# A helical minibinder against a DUF4303 protein

The starting design was a 65-residue minibinder with two helices, and it had no reliably predicted position on its target, a DUF4303 domain-containing protein from Actinomycetes. All structures and outcomes here came from modelling, and none was checked by experiment.

Target sequence: MQPTESELADAVHRAARAALLDLFRVHPDHRFYYCTLVTSGEGYGPALSAWSAEALAAESERQGCAPLDLKWSYADSPFCCYGEAHLEPVRPLFEARGDLFDLPDDAADAEFELRPRAMETAVARLDAEGVFGTGADRHRVVATVEVPSEDGNDERTLRLNPPEAPTDWAVETGADVVRPAPTDAPSLF

Starting binder: STQRKIFKLWREAMETLIELIKIAEEVKDKSGEAYEITQELIDIMKNTLKKLDKLKAINKELERQ

Predicted complex (target, then binder):
């Protein structure tokens, strides 16, 4: 019995919602600005990471480094892997779709796209439910799905957020949000 | 292919590091005298996770050969 893409999205949504609401409840004095699901290159069941402004300041001081060195790094967060008790039940559903290495190349490529897409659907539902805030408050949060070293992470982040929310993220990570100019005019940057 | 086998190893390593970070954070809260060394181990594991991500990029470059 193989879970559909929709069933994966539903399971990820329920698990991530529970984990994020618990995180926010336990840290009511934190202003979270980054929330991400993280998965391997094979789209294995996700882990959750997040950053708050307060955690960033504390971690920057503790490590003796600039906040910008940590600001968008899911791995450096003290909240990396938060709520694994909620997320562990999702893993068997991803595994029930089979091992990508057992599939022909075309089917494996399709599966590799399907699994992160299910996670994107879950993040979009959380956003629609107001989990990342509403109105002006929503613009202070970047919510995404990271597949480490995959080229599509920037496009996914821009797709999942209202345009104003990832402004600092785009500048600070060097994400390409500007098409090259068609003229010969030199760049002054 | 070789790249698919390498991605499987990255998945397994990533999951192992995430589980170890989770366990270490739980132990840190209960560690008493071991608090500082437990935090040092967590920092090492997080840096290893970041290096694993960078190694995927390097391996992708070598794939062009």
């Amino acid at each position: 019995m193989q879970p559909t893409e929709s069933e994966l999205a539903d399971a990820v949504h329920r698990a991530a919602r529970a984990a994020l609401l618990d995180l926010f409840r336990v840290h009511p004095d934190h202003r979270f600005y980054y929330c991400t699901l993280v998965t391997s290159g094979e789209g294995y069941g996700p882990a959750l990471s997040a950053w708050s402004a307060e955690a960033l300041a504390a971690e920057s001081e503790r490590q003796g480094c600039a906040p910008l060195d940590l600001k968008w790094s899911y791995a450096d967060s003290p909240f990396c892997c938060y709520g694994e008790a909620h997320l562990e039940p999702v893993r068997p559903l991803f595994e029930a779709r089979g091992d990508l290495f057992d599939l022909p190349d075309d089917a494996a490529d399709a599966e590799f796209e399907l699994r992160p897409r299910a996670m994107e659907t879950a993040v979009a539902r959380l956003d629609a439910e107001g989990v990342f805030g509403t109105g002006a408050d929503r613009h202070r949060v970047v919510a995404t799905v990271e597949v480490p070293s995959e080229d599509g992470n920037d496009e996914r982040t821009l797709r999942l957020n209202p345009p104003e929310a990832p402004t600092d993220w785009a500048v600070e990570t060097g994400a390409d949000v500007v098409r090259p100019a068609p003229t010969d005019a030199p760049s002054l940057f | 292919s070789t790249q698919r086998k390498i991605f499987k190893l990255w998945r397994e390593a990533m999951e192992t590091l995430i589980e170890l970070i989770k366990i270490a954070e739980e132990v840190k809260d209960k560690s008493g005298e071991a608090y500082e060394i437990t935090q040092e181990l967590i920092d090492i594991m997080k840096n290893t996770l970041k290096k694993l991500d960078k190694l995927k990029a390097i391996n992708k470059e070598l794939e062009r050969q």

## The binder's two helices

The first mutant put arginine in place of Lys8 and valine in place of Glu15, on the binder's first helix. Without a settled starting pose, neither old residue had assignable contacts. It was about as good a predicted binder as the start. Arg8 formed a salt bridge with the target's Asp99, while Val15 made no lasting contact, so a plausible charge pair brought no net gain.

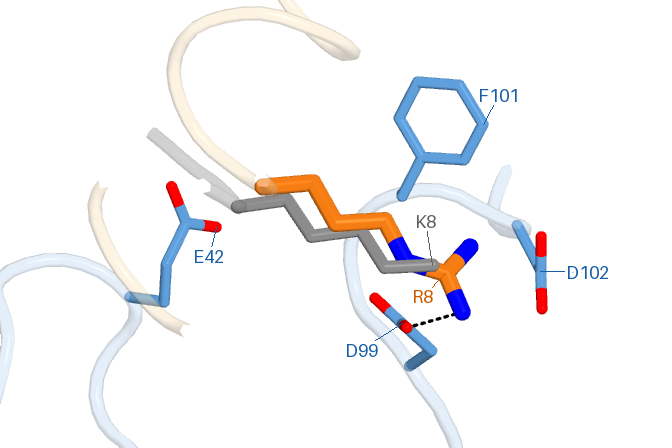
Arginine in place of Lys8 near the target's Asp99, Phe101 and Asp102, with the old side chain gray, the new one orange and target residues blue. Each close-up shows one of several predicted models, with close polar atoms joined by dashes; the description keeps to bonds found in a majority of the models.

Leucine in place of Phe7 came next, with tyrosine in place of Glu15. Predicted binding was essentially unchanged. Tyr15 lay against the target's Ser40 and Tyr44, but Leu7 found no steady partner.

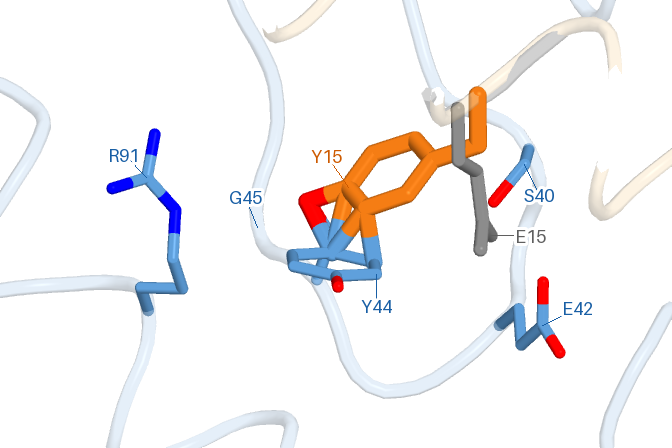
Tyrosine in place of Glu15 near the target's Ser40, Tyr44 and Arg91, with the old binder overlaid on the new pose.

Valine in place of Lys5 and phenylalanine in place of Lys56 removed a positive charge from each helix. This was neither a better nor a poorer predicted binder, and its placement remained uncertain.

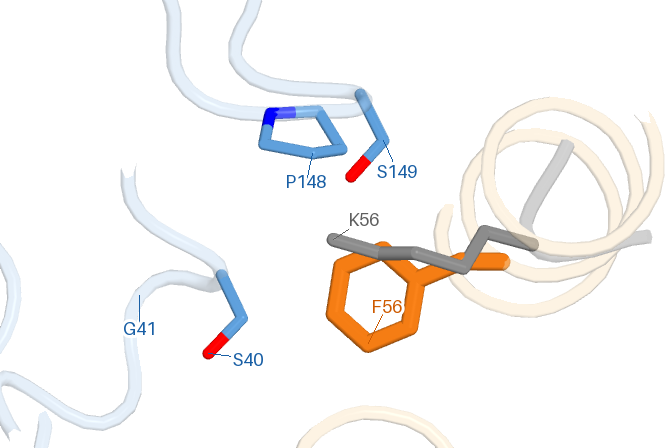
Phenylalanine in place of Lys56, with the target's Ser40, Gly41, Pro148 and Ser149.

Glutamate in place of Asp43 lengthened an acidic side chain on the second helix. The result was a poorer predicted binder, with no dependable pose to show why.

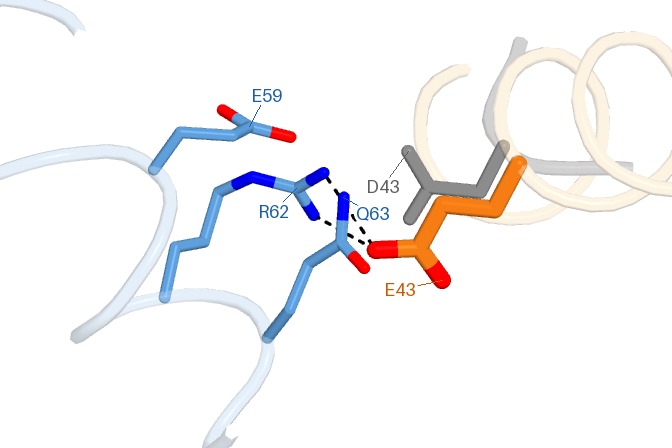
Glutamate in place of Asp43, with the target's Glu59, Arg62 and Gln63.

Tyrosine in place of Phe7 added a hydroxyl, while glutamate in place of Lys8 reversed a charge. Together they left predicted binding about where it was, and the pose unresolved.

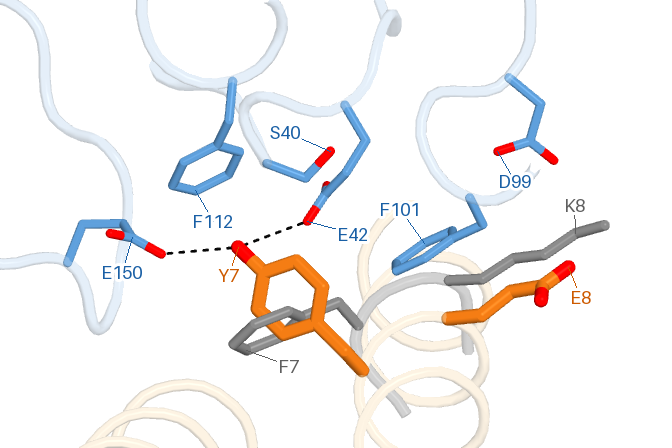
Tyrosine in place of Phe7 and glutamate in place of Lys8, with the target's Glu42, Asp99, Phe101 and Glu150.

Glutamine in place of Lys50, on the second helix, gave a poorer predicted binder. Losing a positive charge may have mattered against this acidic target, though the model was too uncertain to identify a partner.

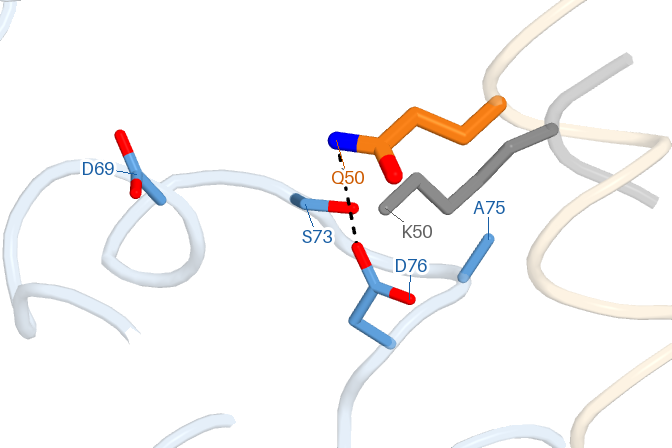
Glutamine in place of Lys50, with the target's Asp69, Ser73, Ala75 and Asp76.

Threonine in place of Arg4 was combined with glutamate in place of Lys56. This too was a poorer predicted binder than the start, with no settled pose. The added negative character was a possible cause, but the two substitutions could not be separated.

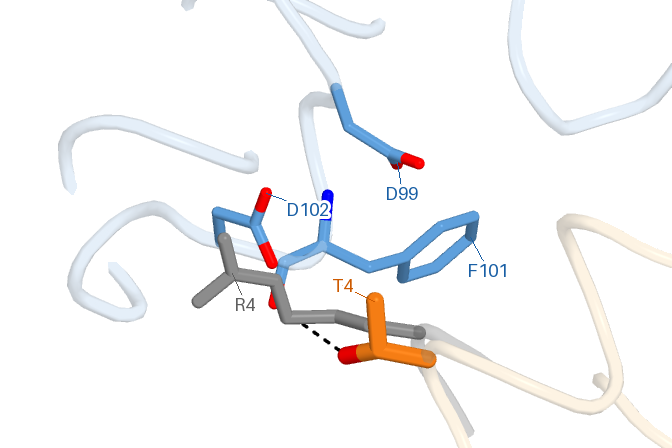
Threonine in place of Arg4 near the target's Asp99, Phe101 and Asp102, with the old binder overlaid on the new pose.

Methionine in place of Arg11, with aspartate in place of Gln39, also shifted the binder's charge toward negative. A poorer predicted binder resulted, again without trustworthy contacts to explain it.

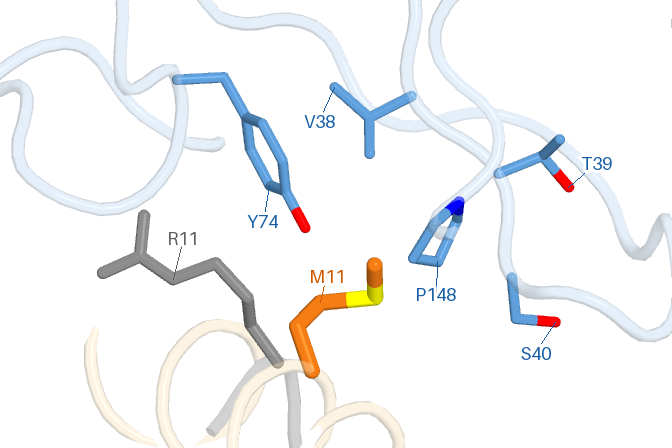
Methionine in place of Arg11 near the target's Val38, Ser40, Tyr74 and Pro148, with the old binder overlaid on the new pose.

The next mutant carried only methionine in place of Gln39, on the second helix. It was a far better predicted binder and became the running best, now with a defined pose. Yet Met39 had no persistent contact with the target, so its contacts did not explain the gain. Methionine suits helices and packs readily against nonpolar neighbours, and it may have steadied the binder's own fold.

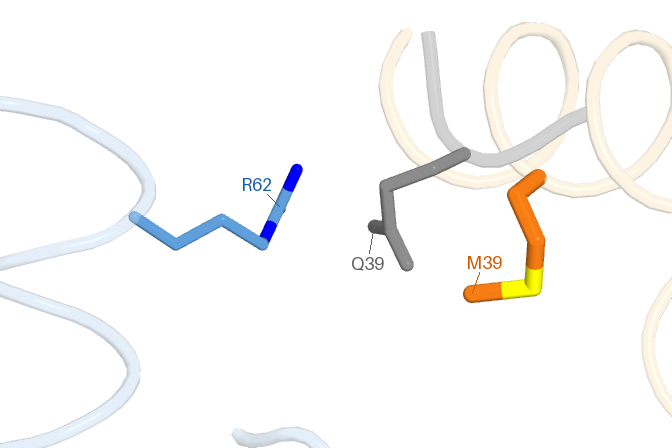
Methionine in place of Gln39, with the target's Arg62.

## The target's loops around Gly41 and Pro148

With Met39 carried forward, phenylalanine went in place of Leu49 and leucine in place of Lys56. Leu49 had only grazed the target's Tyr74 and Ala75, whereas Lys56 had hydrogen-bonded to the backbone of the target's Pro148 and rested against Ser149. The mutant was a far poorer predicted binder than the running best.

Phe49 still only grazed the same residues, and Leu56 hardly reached the loop. Elsewhere, the binder's Arg4 lost its salt bridge to the target's Asp102, although Met14 gained packing on the target's Cys81 and Lys60 a hydrogen bond to the target's Ser149 backbone. Leucine's side chain cannot donate a hydrogen bond, which was a likely cost, but the bulkier Phe49 may have contributed.

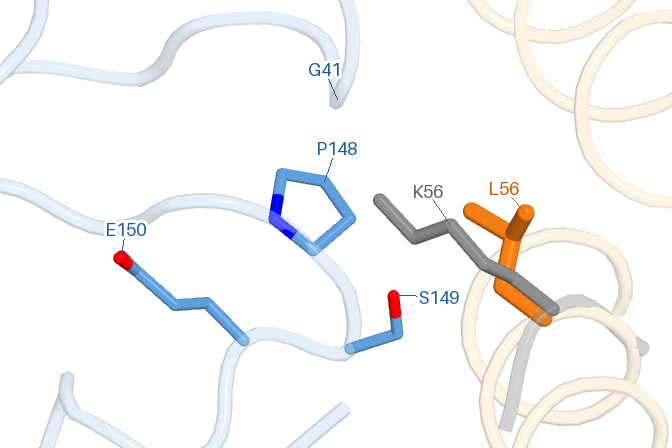
Leucine in place of Lys56, with the target's Gly41, Pro148, Ser149 and Glu150.

Aspartate in place of Phe7 was then paired with histidine in place of Lys60. Phe7 had packed against the target's Gly41, Glu42 and Phe101, and Lys60 had formed salt bridges with the target's Glu150 and Asp151. This was a better predicted binder, and both substitutions joined Met39 in the running best.

Asp7 kept those packing partners and added a hydrogen bond to the Gly41 backbone, despite lying near the like charge of Glu150. His60 hydrogen-bonded to the target's Glu150 and the Ser149 backbone. Bonds to backbone may have held the helices more precisely against these loops, though neither substitution could be credited alone.

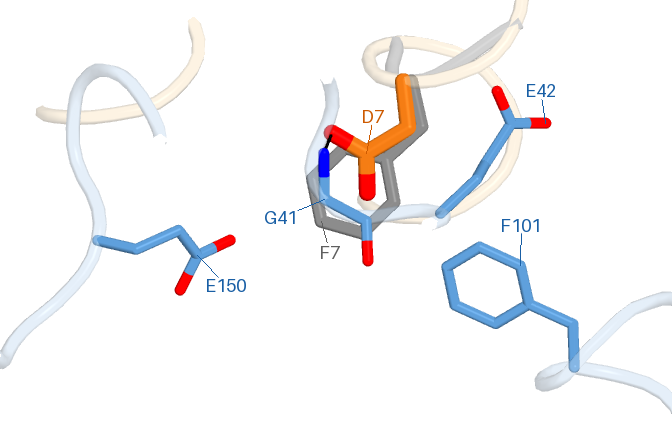
Aspartate in place of Phe7, with the target's Gly41, Glu42, Phe101 and Glu150.

## The target's patches at Phe101 and Cys81

Isoleucine in place of Arg4 and valine in place of Ile18 altered the first helix. Arg4 had formed salt bridges with the target's Asp99 and Asp102 while lying on Phe101, and Ile18 had touched the target's Cys81 and Glu84. The mutant was a comparable predicted binder, so the running best stood.

Ile4 retained only the Phe101 contact, and Val18 kept both partners. The binder's Lys8, Trp10 and Arg11 gained contacts with the target's Phe101, Tyr44 and Glu95, respectively, while Asp7 slipped off the target's Glu42 and Ile21 off Cys81. These shifts may have roughly balanced, leaving Arg4's salt bridges dispensable.

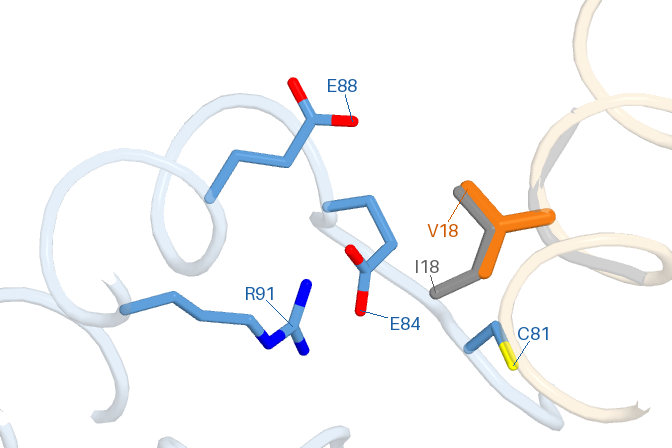
Valine in place of Ile18, with the target's Cys81, Glu84, Glu88 and Arg91.

## The target's Ser149 loop and Arg62

Lysine went back in place of His60, together with lysine in place of Arg64. His60 had hydrogen-bonded to the target's Ser149 and Glu150, and Arg64 had paired with the target's Asp151. Predicted binding scarcely differed from the running best, which was retained.

Lys60 lay against Ser149 and formed a salt bridge with Glu150, but Lys64 held no steady contact. The binder's Asp7 also lost its bond to the target's Gly41, and Met14 its packing on the target's Ala47. Either polar residue seemed acceptable at position 60, and the Asp7 hydrogen bond was apparently not essential.

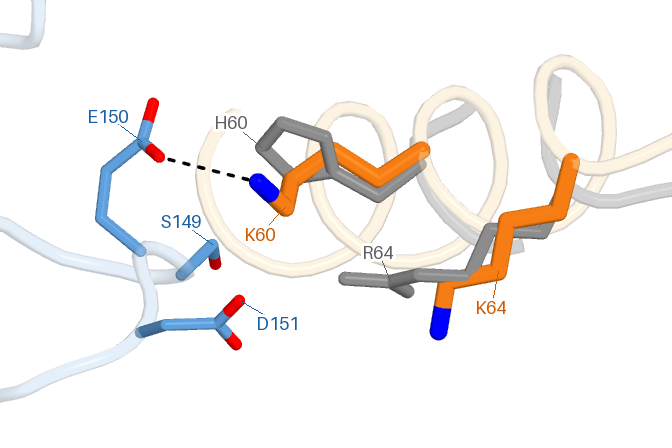
Lysine in place of both His60 and Arg64, with the target's Ser149, Glu150 and Asp151.

Another mutant had isoleucine in place of Asp43 and phenylalanine in place of His60. Asp43 had formed a salt bridge with the target's Arg62, close to the like-charged Glu59, while His60 had bonded to the Ser149 loop. It was a poorer predicted binder.

Ile43 had no stable partner, and Phe60 merely lay against the target's Asp151. The binder's Asp7 and Lys46 lost their respective contacts with the target's Gly41 backbone and Asp76, and its Glu19 came near the target's like-charged Glu88. A nonpolar ring probably suited the acidic loop badly, although Ile43 could have shared the blame.

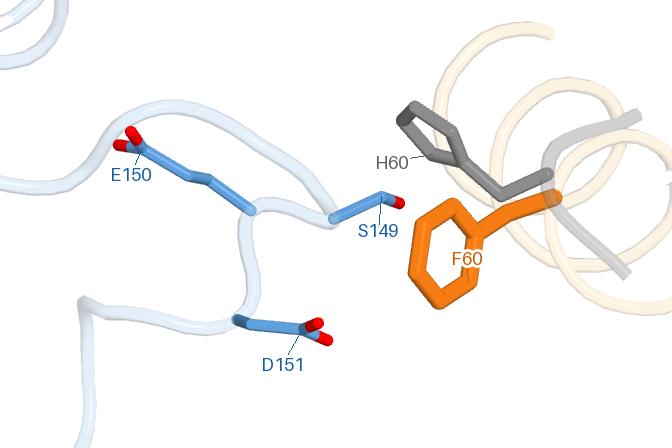
Phenylalanine in place of His60, with the target's Ser149, Glu150 and Asp151.

Glutamine in place of Arg11 came with arginine in place of Lys56. Arg11 had packed on the target's Glu42 and Tyr44, forming a salt bridge with Glu42. Lys56 had bonded to the target's Pro148 backbone, touched Ser149 and paired with Glu150. Together the substitutions made a far poorer predicted binder.

Gln11 kept only Tyr44, and Arg56 packed on and hydrogen-bonded to Ser149 alone. The binder's His60 lost its hydrogen bonds to that loop, and Asp7 no longer sat near Glu150. Arginine preserved the charge at position 56, but its broader tip may have fitted poorly, and losing the Glu42 salt bridge could have mattered as much.

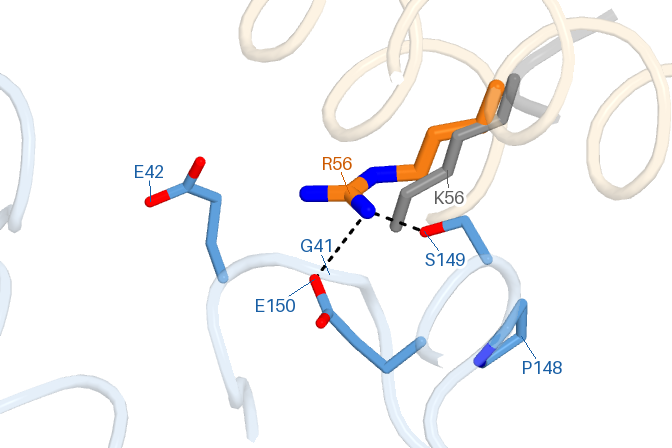
Arginine in place of Lys56, with the target's Gly41, Glu42, Pro148, Ser149 and Glu150.

Tyrosine in place of Asp43 changed the residue that had paired with the target's Arg62 beside Glu59. This was an equally good predicted binder, more or less, and was not carried forward. Tyr43 packed against Arg62, and that contact, with relief from Glu59's repulsion, may have offset the lost salt bridge.

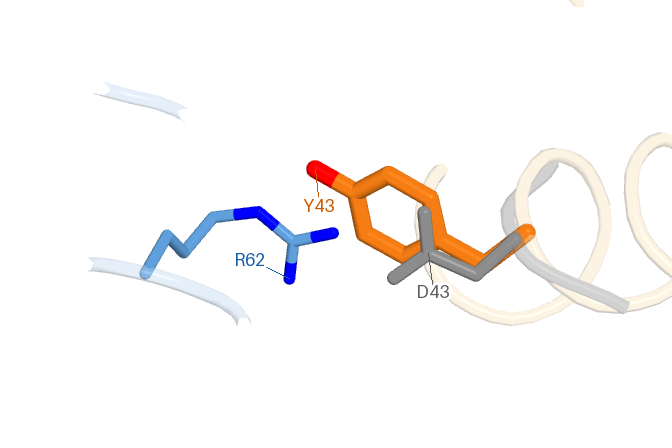
Tyrosine in place of Asp43, with the target's Arg62.

## The interface as a whole

The best design overall carried Asp7, Met39 and His60. It was a far better predicted binder than the start, with a confidently modelled interface.

Final binder: STQRKIDKLWREAMETLIELIKIAEEVKDKSGEAYEITMELIDIMKNTLKKLDKLKAINHELERQ

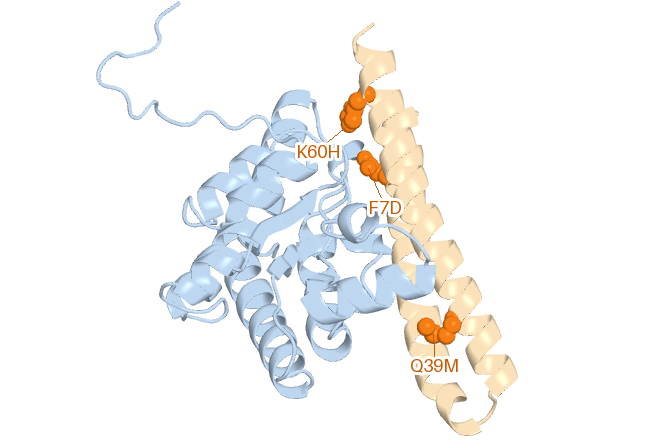
The final complex, with the target pale blue, the binder pale orange and side chains that differ from the start as orange spheres.

The predictions favored a nonpolar contact surface bordered by polar and positive side chains. On the binder's first helix, Trp10 lay against the target's Val38 to Ser40, Tyr74 and Pro148, while Met14 covered the target's Ala47, and Leu17, Ile18 and Ile21 met its Cys81. The binder's Asp53 hydrogen-bonded to the target's Tyr74 and Ser149, and Lys22, Lys46 and Lys50 reached the target's Glu88, Ser77 and Asp76, respectively. Most of these positions were never varied, so their roles rested on the modelled structure.

Among the varied positions, the predictions favored methionine at 39, aspartate at 7 by the target's Gly41, and histidine or lysine at 60 by its Glu150. They also supported keeping Lys50, Arg11 and Lys56, although the last two were only changed alongside other residues. Positions 4, 18 and 64 looked more forgiving, and 43 accepted tyrosine. The changes to avoid, on these predictions, were removing positive charges that faced the target's Glu42 or Asp76, putting nonpolar side chains against its Pro148 to Asp151 loop, and assuming that arginine could stand in for Lys56.